Minibinder design against a Staphylococcus AraC effector-binding domain-containing protein

The target was an AraC effector-binding domain-containing protein from Staphylococcus.

Target sequence: MNYRVEEKVSFIVSGYIREYASGQEAQENIYRFWLDFNEYNNGQYLMGLKNNQLDGLVGLCIPRQSGAMDYLIGVSVNKAINGCETIELPVTKYIVFDAVGKMPESIHRAMKEIHQQVLPKLDITLKNAPFFELYHSGDTEDDNYVTELWFPIE

Starting minibinder sequence: MESYLDRIKEMLSGYPEEFQQVQLYQLQFLAPELEEDGKSPEEILEFLKDYLEKMYENYKKSKEKEQ

Here is the predicted structure of the unmutated complex.
């Protein structure tokens, strides 16, 4: 699996958020969030307001207490979008992985490989901070589609 | 299967709080995926235990460099 390390300045992400009681509940229900999000062309709206900090739609996984998490679908912006929730991401480094293939199976496969094969062999430490998926323009049903997975690291 | 969250919390209980929060979050996604791959609960928990020991070694090194 290919990876790179990138250092990012602080930036903000605005979008729509849902709260989940656990990571398992999120994993089982995030697809419905995306379906609802897409029903009203929210993606086209947000993409028209994004800046150049991240080039695409962002699925932001925000850890909460006791295994709960929030998930935000949004874009990086210069100014909070009125009517959206906004999260500030800190200055930090990220390890960035490419999940290749048709969504969502590509992400499930990548997450397993990252934790089983990649992270145990690296000398890195994950941060307790939001991690995210980055979706570039393109057909997410394509076998060659690349989703980026960004994990904050010390 | 229904209580991976609780079993992961138990494995983490002796680690620093900051470390627990990161690992609890990440491992909740991983355990169900390993089960779908046909791993037994015992195999999954053994893997998670070994994984945590490795990640904790990295965490300790990171904290030493901050001091």
């Amino acid at each position: 699996m290919n990876y790179r390390v990138e250092e990012k300045v602080s930036f903000i992400v605005s979008g729509y958020i849902r709260e989940y009681a656990s990571g398992q509940e999120a994993q089982e229900n995030i697809y419905r969030f995306w379906l609802d999000f897409n029903e009203y062309n929210n993606g086209q709206y947000l993409m028209g307001l994004k800046n150049n900090q991240l080039d695409g739609l962002v699925g932001l996984c925000i850890p909460r207490q006791s295994g709960a998490m929030d998930y935000l679908i949004g874009v990086s912006v210069n100014k909070a979008i009125n009517g959206c929730e906004t999260i500030e991401l800190p200055v930090t480094k990220y390890i960035v992985f490419d999940a290749v293939g048709k969504m969502p199976e590509s992400i499930h496969r990548a997450m397993k490989e990252i934790h089983q094969q990649v992270l145990p062999k690296l000398d890195i430490t994950l941060k307790n901070a939001p991690f995210f998926e980055l979706y570039h323009s393109g057909d997410t049903e394509d076998d060659n589609y690349v989703t980026e997975l960004w994990f904050p690291i010390e | 299967m229904e209580s991976y969250l609780d079993r992961i919390k138990e494995m983490l209980s002796g680690y620093p709080e900051e470390f627990q929060q990161v690992q609890l979050y990440q491992l909740q996604f991983l355990a169900p995926e390993l089960e779908e791959d046909g791993k037994s609960p015992e195999e999954i928990l053994e893997f998670l235990k070994d994984y945590l020991e490795k990640m904790y070694e990295n965490y300790k090194k990171s904290k030493e460099k901050e001091q």

Binding was never measured, and every structure and outcome here is a computed prediction.

The first trial, K54W, replaced a lysine in the binder's third helix that rested against target Pro120. The predicted effect was strongly negative. The complex could no longer be modelled with confidence, leaving no contacts to interpret. A rigid, uncharged ring may have been a poor substitute for a flexible, charged chain at this site.

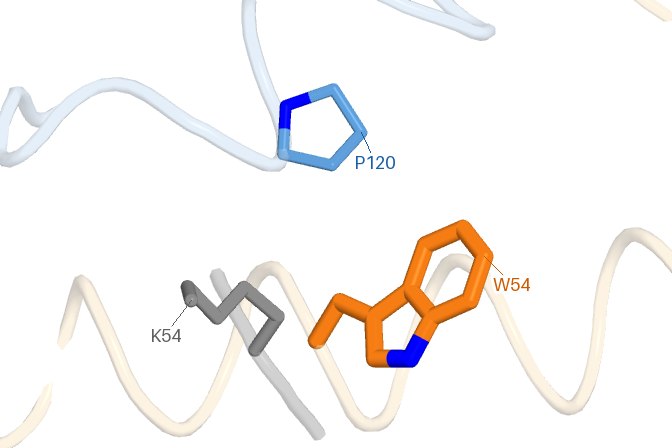
K54W is shown near target Pro120, with the old side chain in gray, the new one in orange and target residues in blue. Here and below, any dashes link polar atoms that lie close in one sampled model; some don't hold up in repeat predictions, and the text doesn't count them.

Next came M55L, at the neighboring binder position, where methionine lay against target Leu119. This variant underperformed the starting design by a wide margin in silico and had no reliable bound arrangement. Both residues are hydrophobic, so methionine's longer, unbranched shape may have mattered.

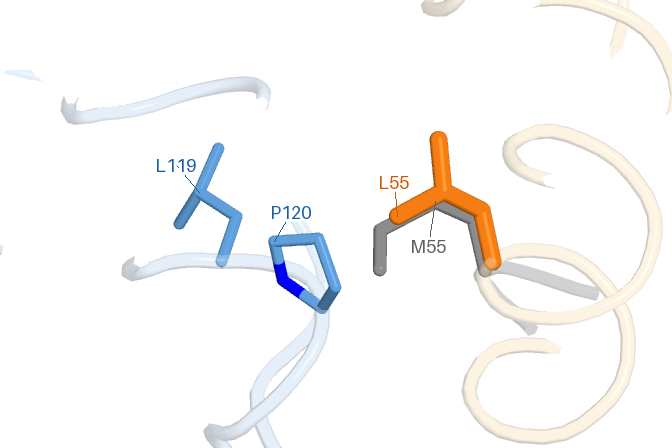
M55L is shown with target Leu119 and Pro120.

Q28Y altered a glutamine in the binder's second helix that touched target Gly23 and Gly67 and hydrogen-bonded to their backbones. Predicted binding was essentially unchanged, and the starting design remained the current lead. Tyrosine kept only the packing against Gly23, and hydrogen bonds from binder Tyr25 and Glu33 also disappeared. The contacts did not explain why these losses cost so little.

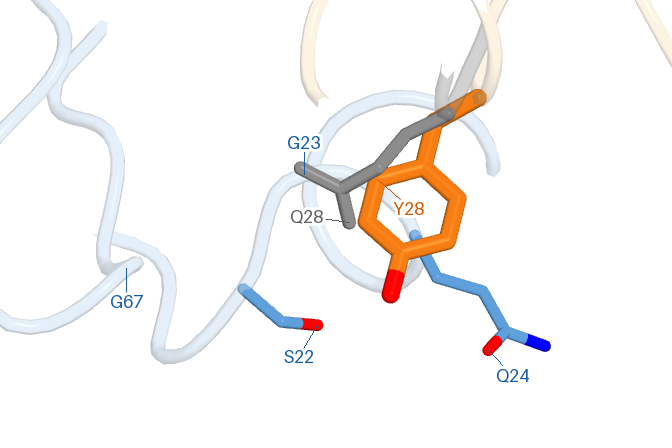
Q28Y is shown with target Ser22, Gly23, Gln24 and Gly67.

Y25I replaced a second-helix tyrosine that sat against target Cys61, Pro63, Met69 and Phe131 and hydrogen-bonded to the Cys61 backbone. It was predicted to improve binding and became the current lead. Isoleucine gave up the hydrogen bond and packed against Pro63, Gly67 and Phe131. This largely nonpolar patch of target strands probably suited a compact aliphatic group better than a long ring with a polar tip.

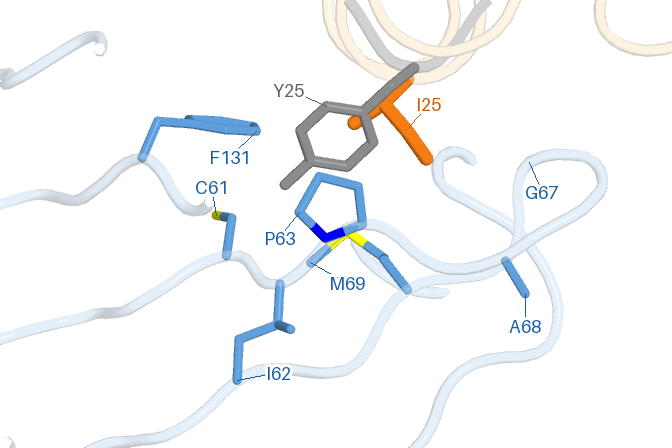
Y25I is shown with target residues including Cys61, Pro63, Gly67, Met69 and Phe131.

V22A shortened a binder side chain facing the target loop at Leu126, Lys127 and Asn128. The variant far outperformed the current lead in silico and took its place. Alanine touched the same residues, while the backbone of binder Glu2 and Tyr4 gained hydrogen bonds to target Gln24 and some packing elsewhere was lost. Alanine's small size and strong helix preference may have let the second helix settle more comfortably against the loop.

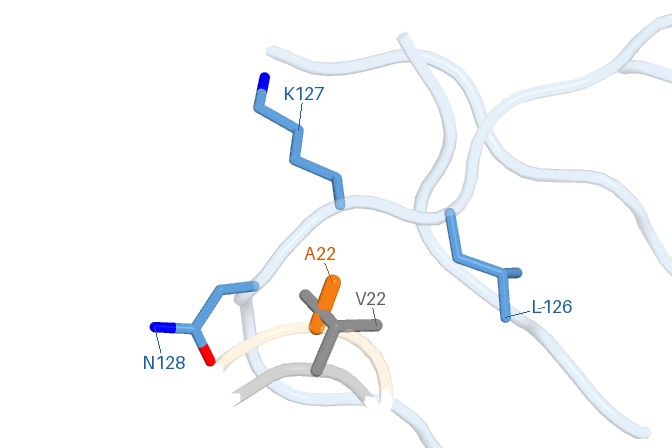
V22A is shown with target Leu126, Lys127 and Asn128.

E18D shortened a binder glutamate that lay near the similarly charged target Glu154. The predicted effect was neutral, and the replacement was not kept. Aspartate was no longer close to Glu154 and only grazed target Asn128, which suggested that the repulsion had been a minor burden.

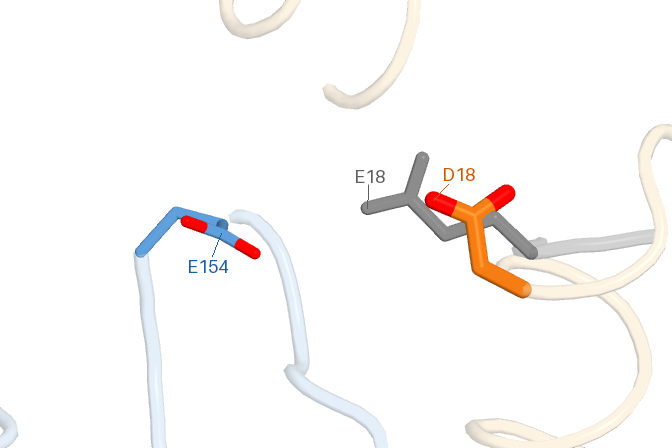
E18D is shown with target Glu154.

I25Y restored the original tyrosine, now alongside binder Ala22. In the current lead, Ile25 contacted target Gly23, Pro63, Gly67, Met69 and Phe131. The reversal was predicted to impair binding severely, so isoleucine stayed. Tyrosine retained much of the packing and hydrogen-bonded to the backbone of target Arg64 and Ala68, but binder Gln26 lost target Phe131 and binder Phe29 lost target Cys61. The larger ring may have unseated its neighbors, at a cost the hydrogen bonds did not repay.

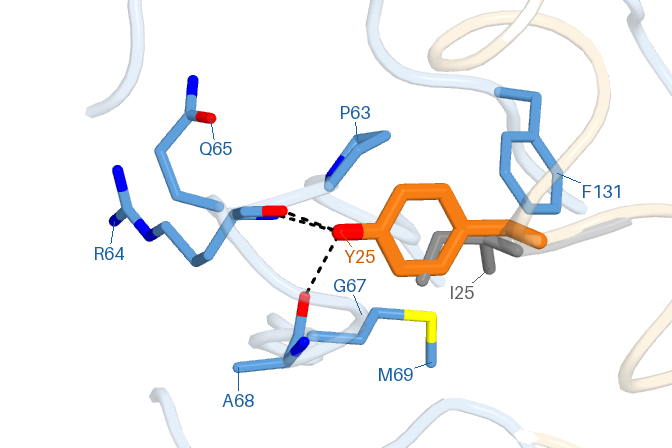
I25Y is shown with target residues including Pro63, Arg64, Ala68, Met69 and Phe131.

K54R changed the binder lysine that by then only brushed target Pro120. This variant was level with the current lead in silico and was set aside. Arginine lay against Pro120, and was plausibly tolerated because, unlike tryptophan, it preserved a long, flexible chain and a positive charge.

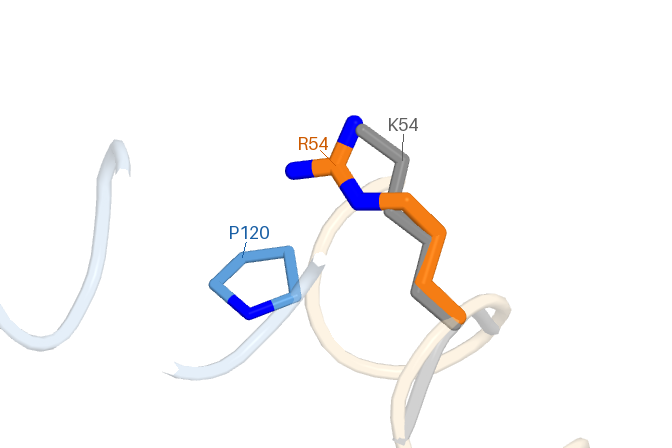
K54R is shown with target Pro120.

The next trial combined Q21H, E33L and D37R in the second helix. Binder Gln21 had hydrogen-bonded to target Asn128. Binder Glu33 had hydrogen-bonded to target Gln27 and His108 and touched Lys112, with which binder Asp37 formed a salt bridge. The predicted effect was negative, and none was retained. Histidine packed against target Gln65 and Asn128, leucine met Gln27, His108 and Met111 without hydrogen bonds, and arginine found no stable partner. Removing acidic groups and adding a positive one near Lys112 was a plausible cause, though no replacement was tested alone.

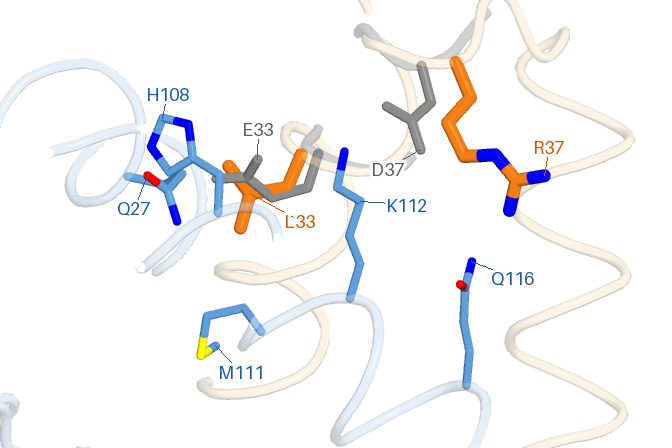
E33L and D37R are shown with target Gln27, His108, Met111, Lys112 and Gln116.

L34W enlarged a binder leucine that rested on target Lys112. It underperformed the current lead heavily in silico. Tryptophan made only a glancing contact with target Gln116, and the hydrogen bonds from binder Glu2 and Tyr4 to target Gln24 were lost. The ring may have been too bulky to lie against this target helix without shifting the binder.

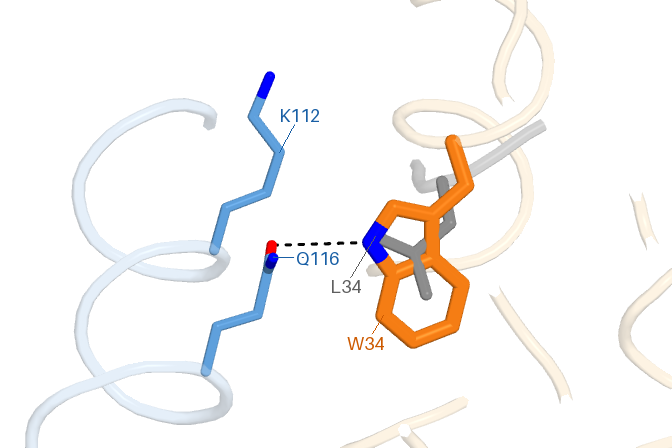
L34W is shown with target Lys112 and Gln116.

Q21Y, Q23Y and Q26N were then made together. Binder Gln21 had hydrogen-bonded to target Asn128, Gln23 had scarcely reached target Leu126, and Gln26 had hydrogen-bonded to target His115 while touching Phe131 and Phe151. The set was predicted to improve binding, and all three entered the current lead. Tyr21 packed against target Gln65 and Asn128. Tyr23 lay on Leu126 and hydrogen-bonded to its backbone and to Thr125. Asn26 fitted among His115, Leu126, Phe131 and Phe151, and binder Tyr51 now supplied a hydrogen bond to His115. Fuller engagement of the target loop may have helped, but the gain could not be assigned to any one replacement.

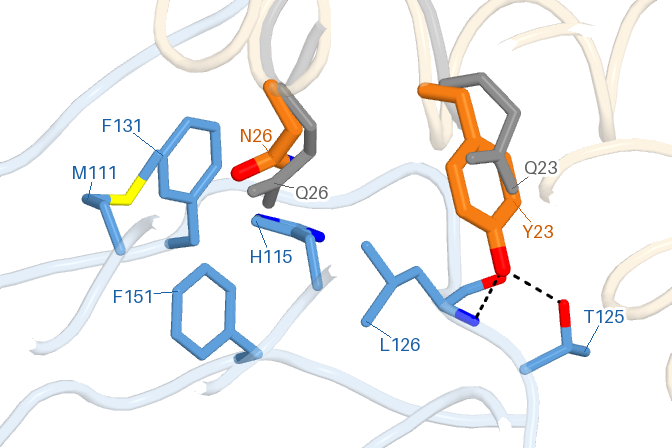
Q26N and Q23Y are shown with target Met111, His115, Thr125, Leu126, Phe131 and Phe151.

Another trial joined Y21V, F29M and K54I. Binder Tyr21 had touched target Gln65 and Asn128, and binder Lys54 had touched Pro120. Binder Phe29 had occupied a site formed by target Gly23, Gln27, Cys61, Met69, Met111 and Phe131. The predicted effect was sharply negative, and the combination was dropped. No dependable model of the complex emerged, so this trial could not separate the loss of the aromatic rings from the loss of the lysine.

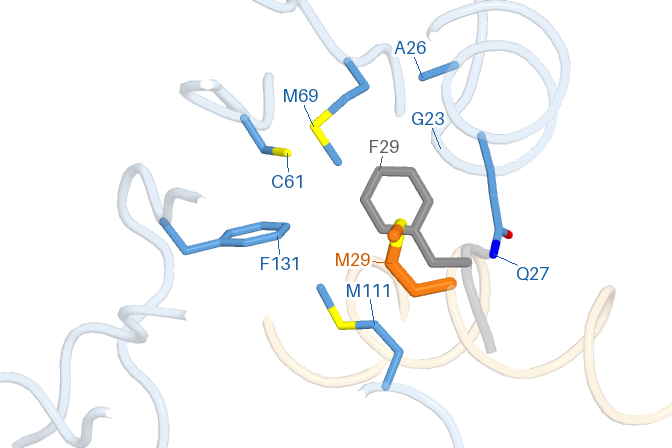
F29M is shown with target residues including Gly23, Gln27, Cys61, Met69, Met111 and Phe131.

P32A replaced a proline in the binder's second helix that packed against target Gln24. The variant underperformed in silico and was not adopted. Alanine only skimmed target Gln24 and Gln27, and contacts shifted along the helix, with binder Ala22, Ile25 and Asn26 each losing some packing. Although alanine usually favors helices, proline may have provided a local bend that matched the target surface.

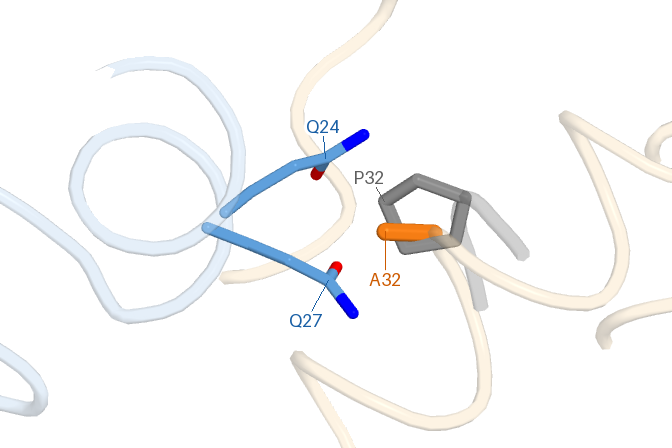
P32A is shown with target Gln24 and Gln27.

E2Q removed a charge near the binder's N terminus, where the Glu2 backbone hydrogen-bonded to target Gln24. Predicted binding hardly moved, and glutamate was retained. Glutamine had no persistent target contact, suggesting that this peripheral hydrogen bond was dispensable.

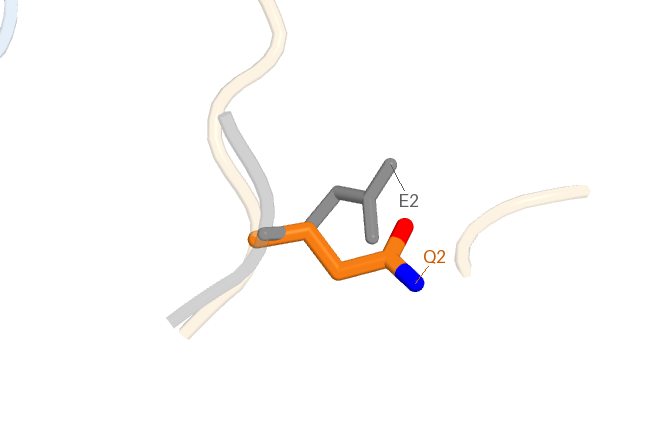
E2Q is shown with no target residue close enough to be drawn.

F29L reduced the binder side chain lying among target Gly23, Gln27, Cys61, Met69, Met111 and Phe131. It performed on a par with the current lead in silico and was not carried forward. Leucine lost Cys61 and Met111, along with a backbone hydrogen bond to Gln27, but kept the remaining packing. The site apparently accepted a sizeable hydrophobic group without requiring an aromatic one.

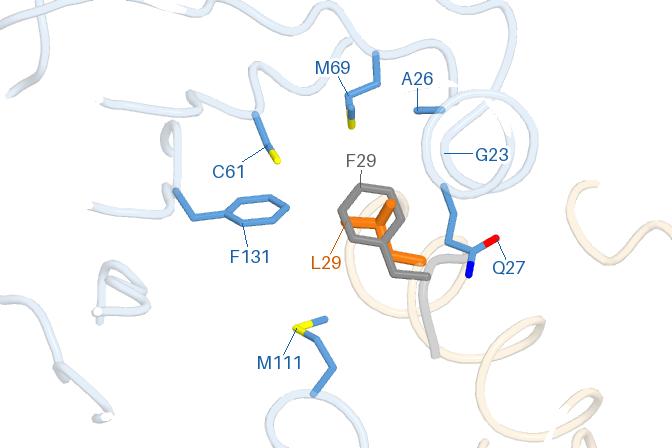
F29L is shown with target residues including Gly23, Gln27, Cys61, Met69, Met111 and Phe131.

K54I was then tried alone, again replacing the binder lysine beside target Pro120. It was predicted to impair binding drastically and was rejected. The binder again had no confidently modelled placement, so this replacement was enough to account for the earlier combined result, leaving Y21V and F29M unresolved. With arginine tolerated and tryptophan and isoleucine disfavored, the position seemed to need flexibility, positive charge or both, a preference the Pro120 contact alone did not explain.

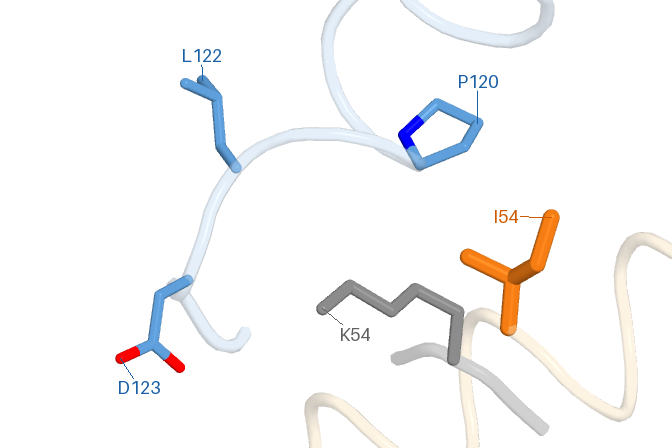
K54I is shown with target Pro120, Leu122 and Asp123.

The best design overall carried Q21Y, V22A, Q23Y, Y25I and Q26N. It far outperformed the starting design in silico, and its interface was modelled with confidence.

Final sequence: MESYLDRIKEMLSGYPEEFQYAYLINLQFLAPELEEDGKSPEEILEFLKDYLEKMYENYKKSKEKEQ

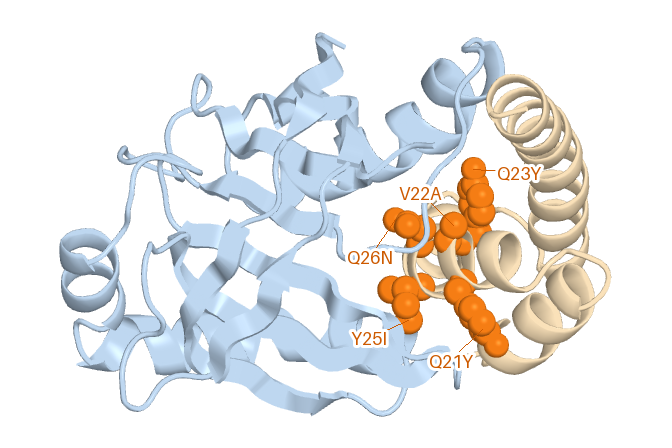
The final complex is shown with the target in pale blue, the binder in pale orange and side chains that differ from the start as orange spheres.

For this target, the predictions favored a closely fitted second helix. Binder position 22 did best with a small alanine against the target's Leu126 to Asn128 loop, and position 25 with a compact isoleucine against Pro63, Met69 and Phe131. Position 29 accepted phenylalanine or leucine. Binder Tyr21, Tyr23 and Asn26 were favored as a set, while Pro32 and Leu34 were best left in place. The acidic Glu33 and Asp37 near target His108 and Lys112 also appeared worth keeping, on less direct evidence. In the third helix, the predictions favored lysine or arginine at 54 beside target Pro120, and methionine at 55 against Leu119. They argued against tyrosine at 25, tryptophan at 34, tryptophan or isoleucine at 54, and leucine at 55. The replacements tried at 2, 18 and 28 made little predicted difference.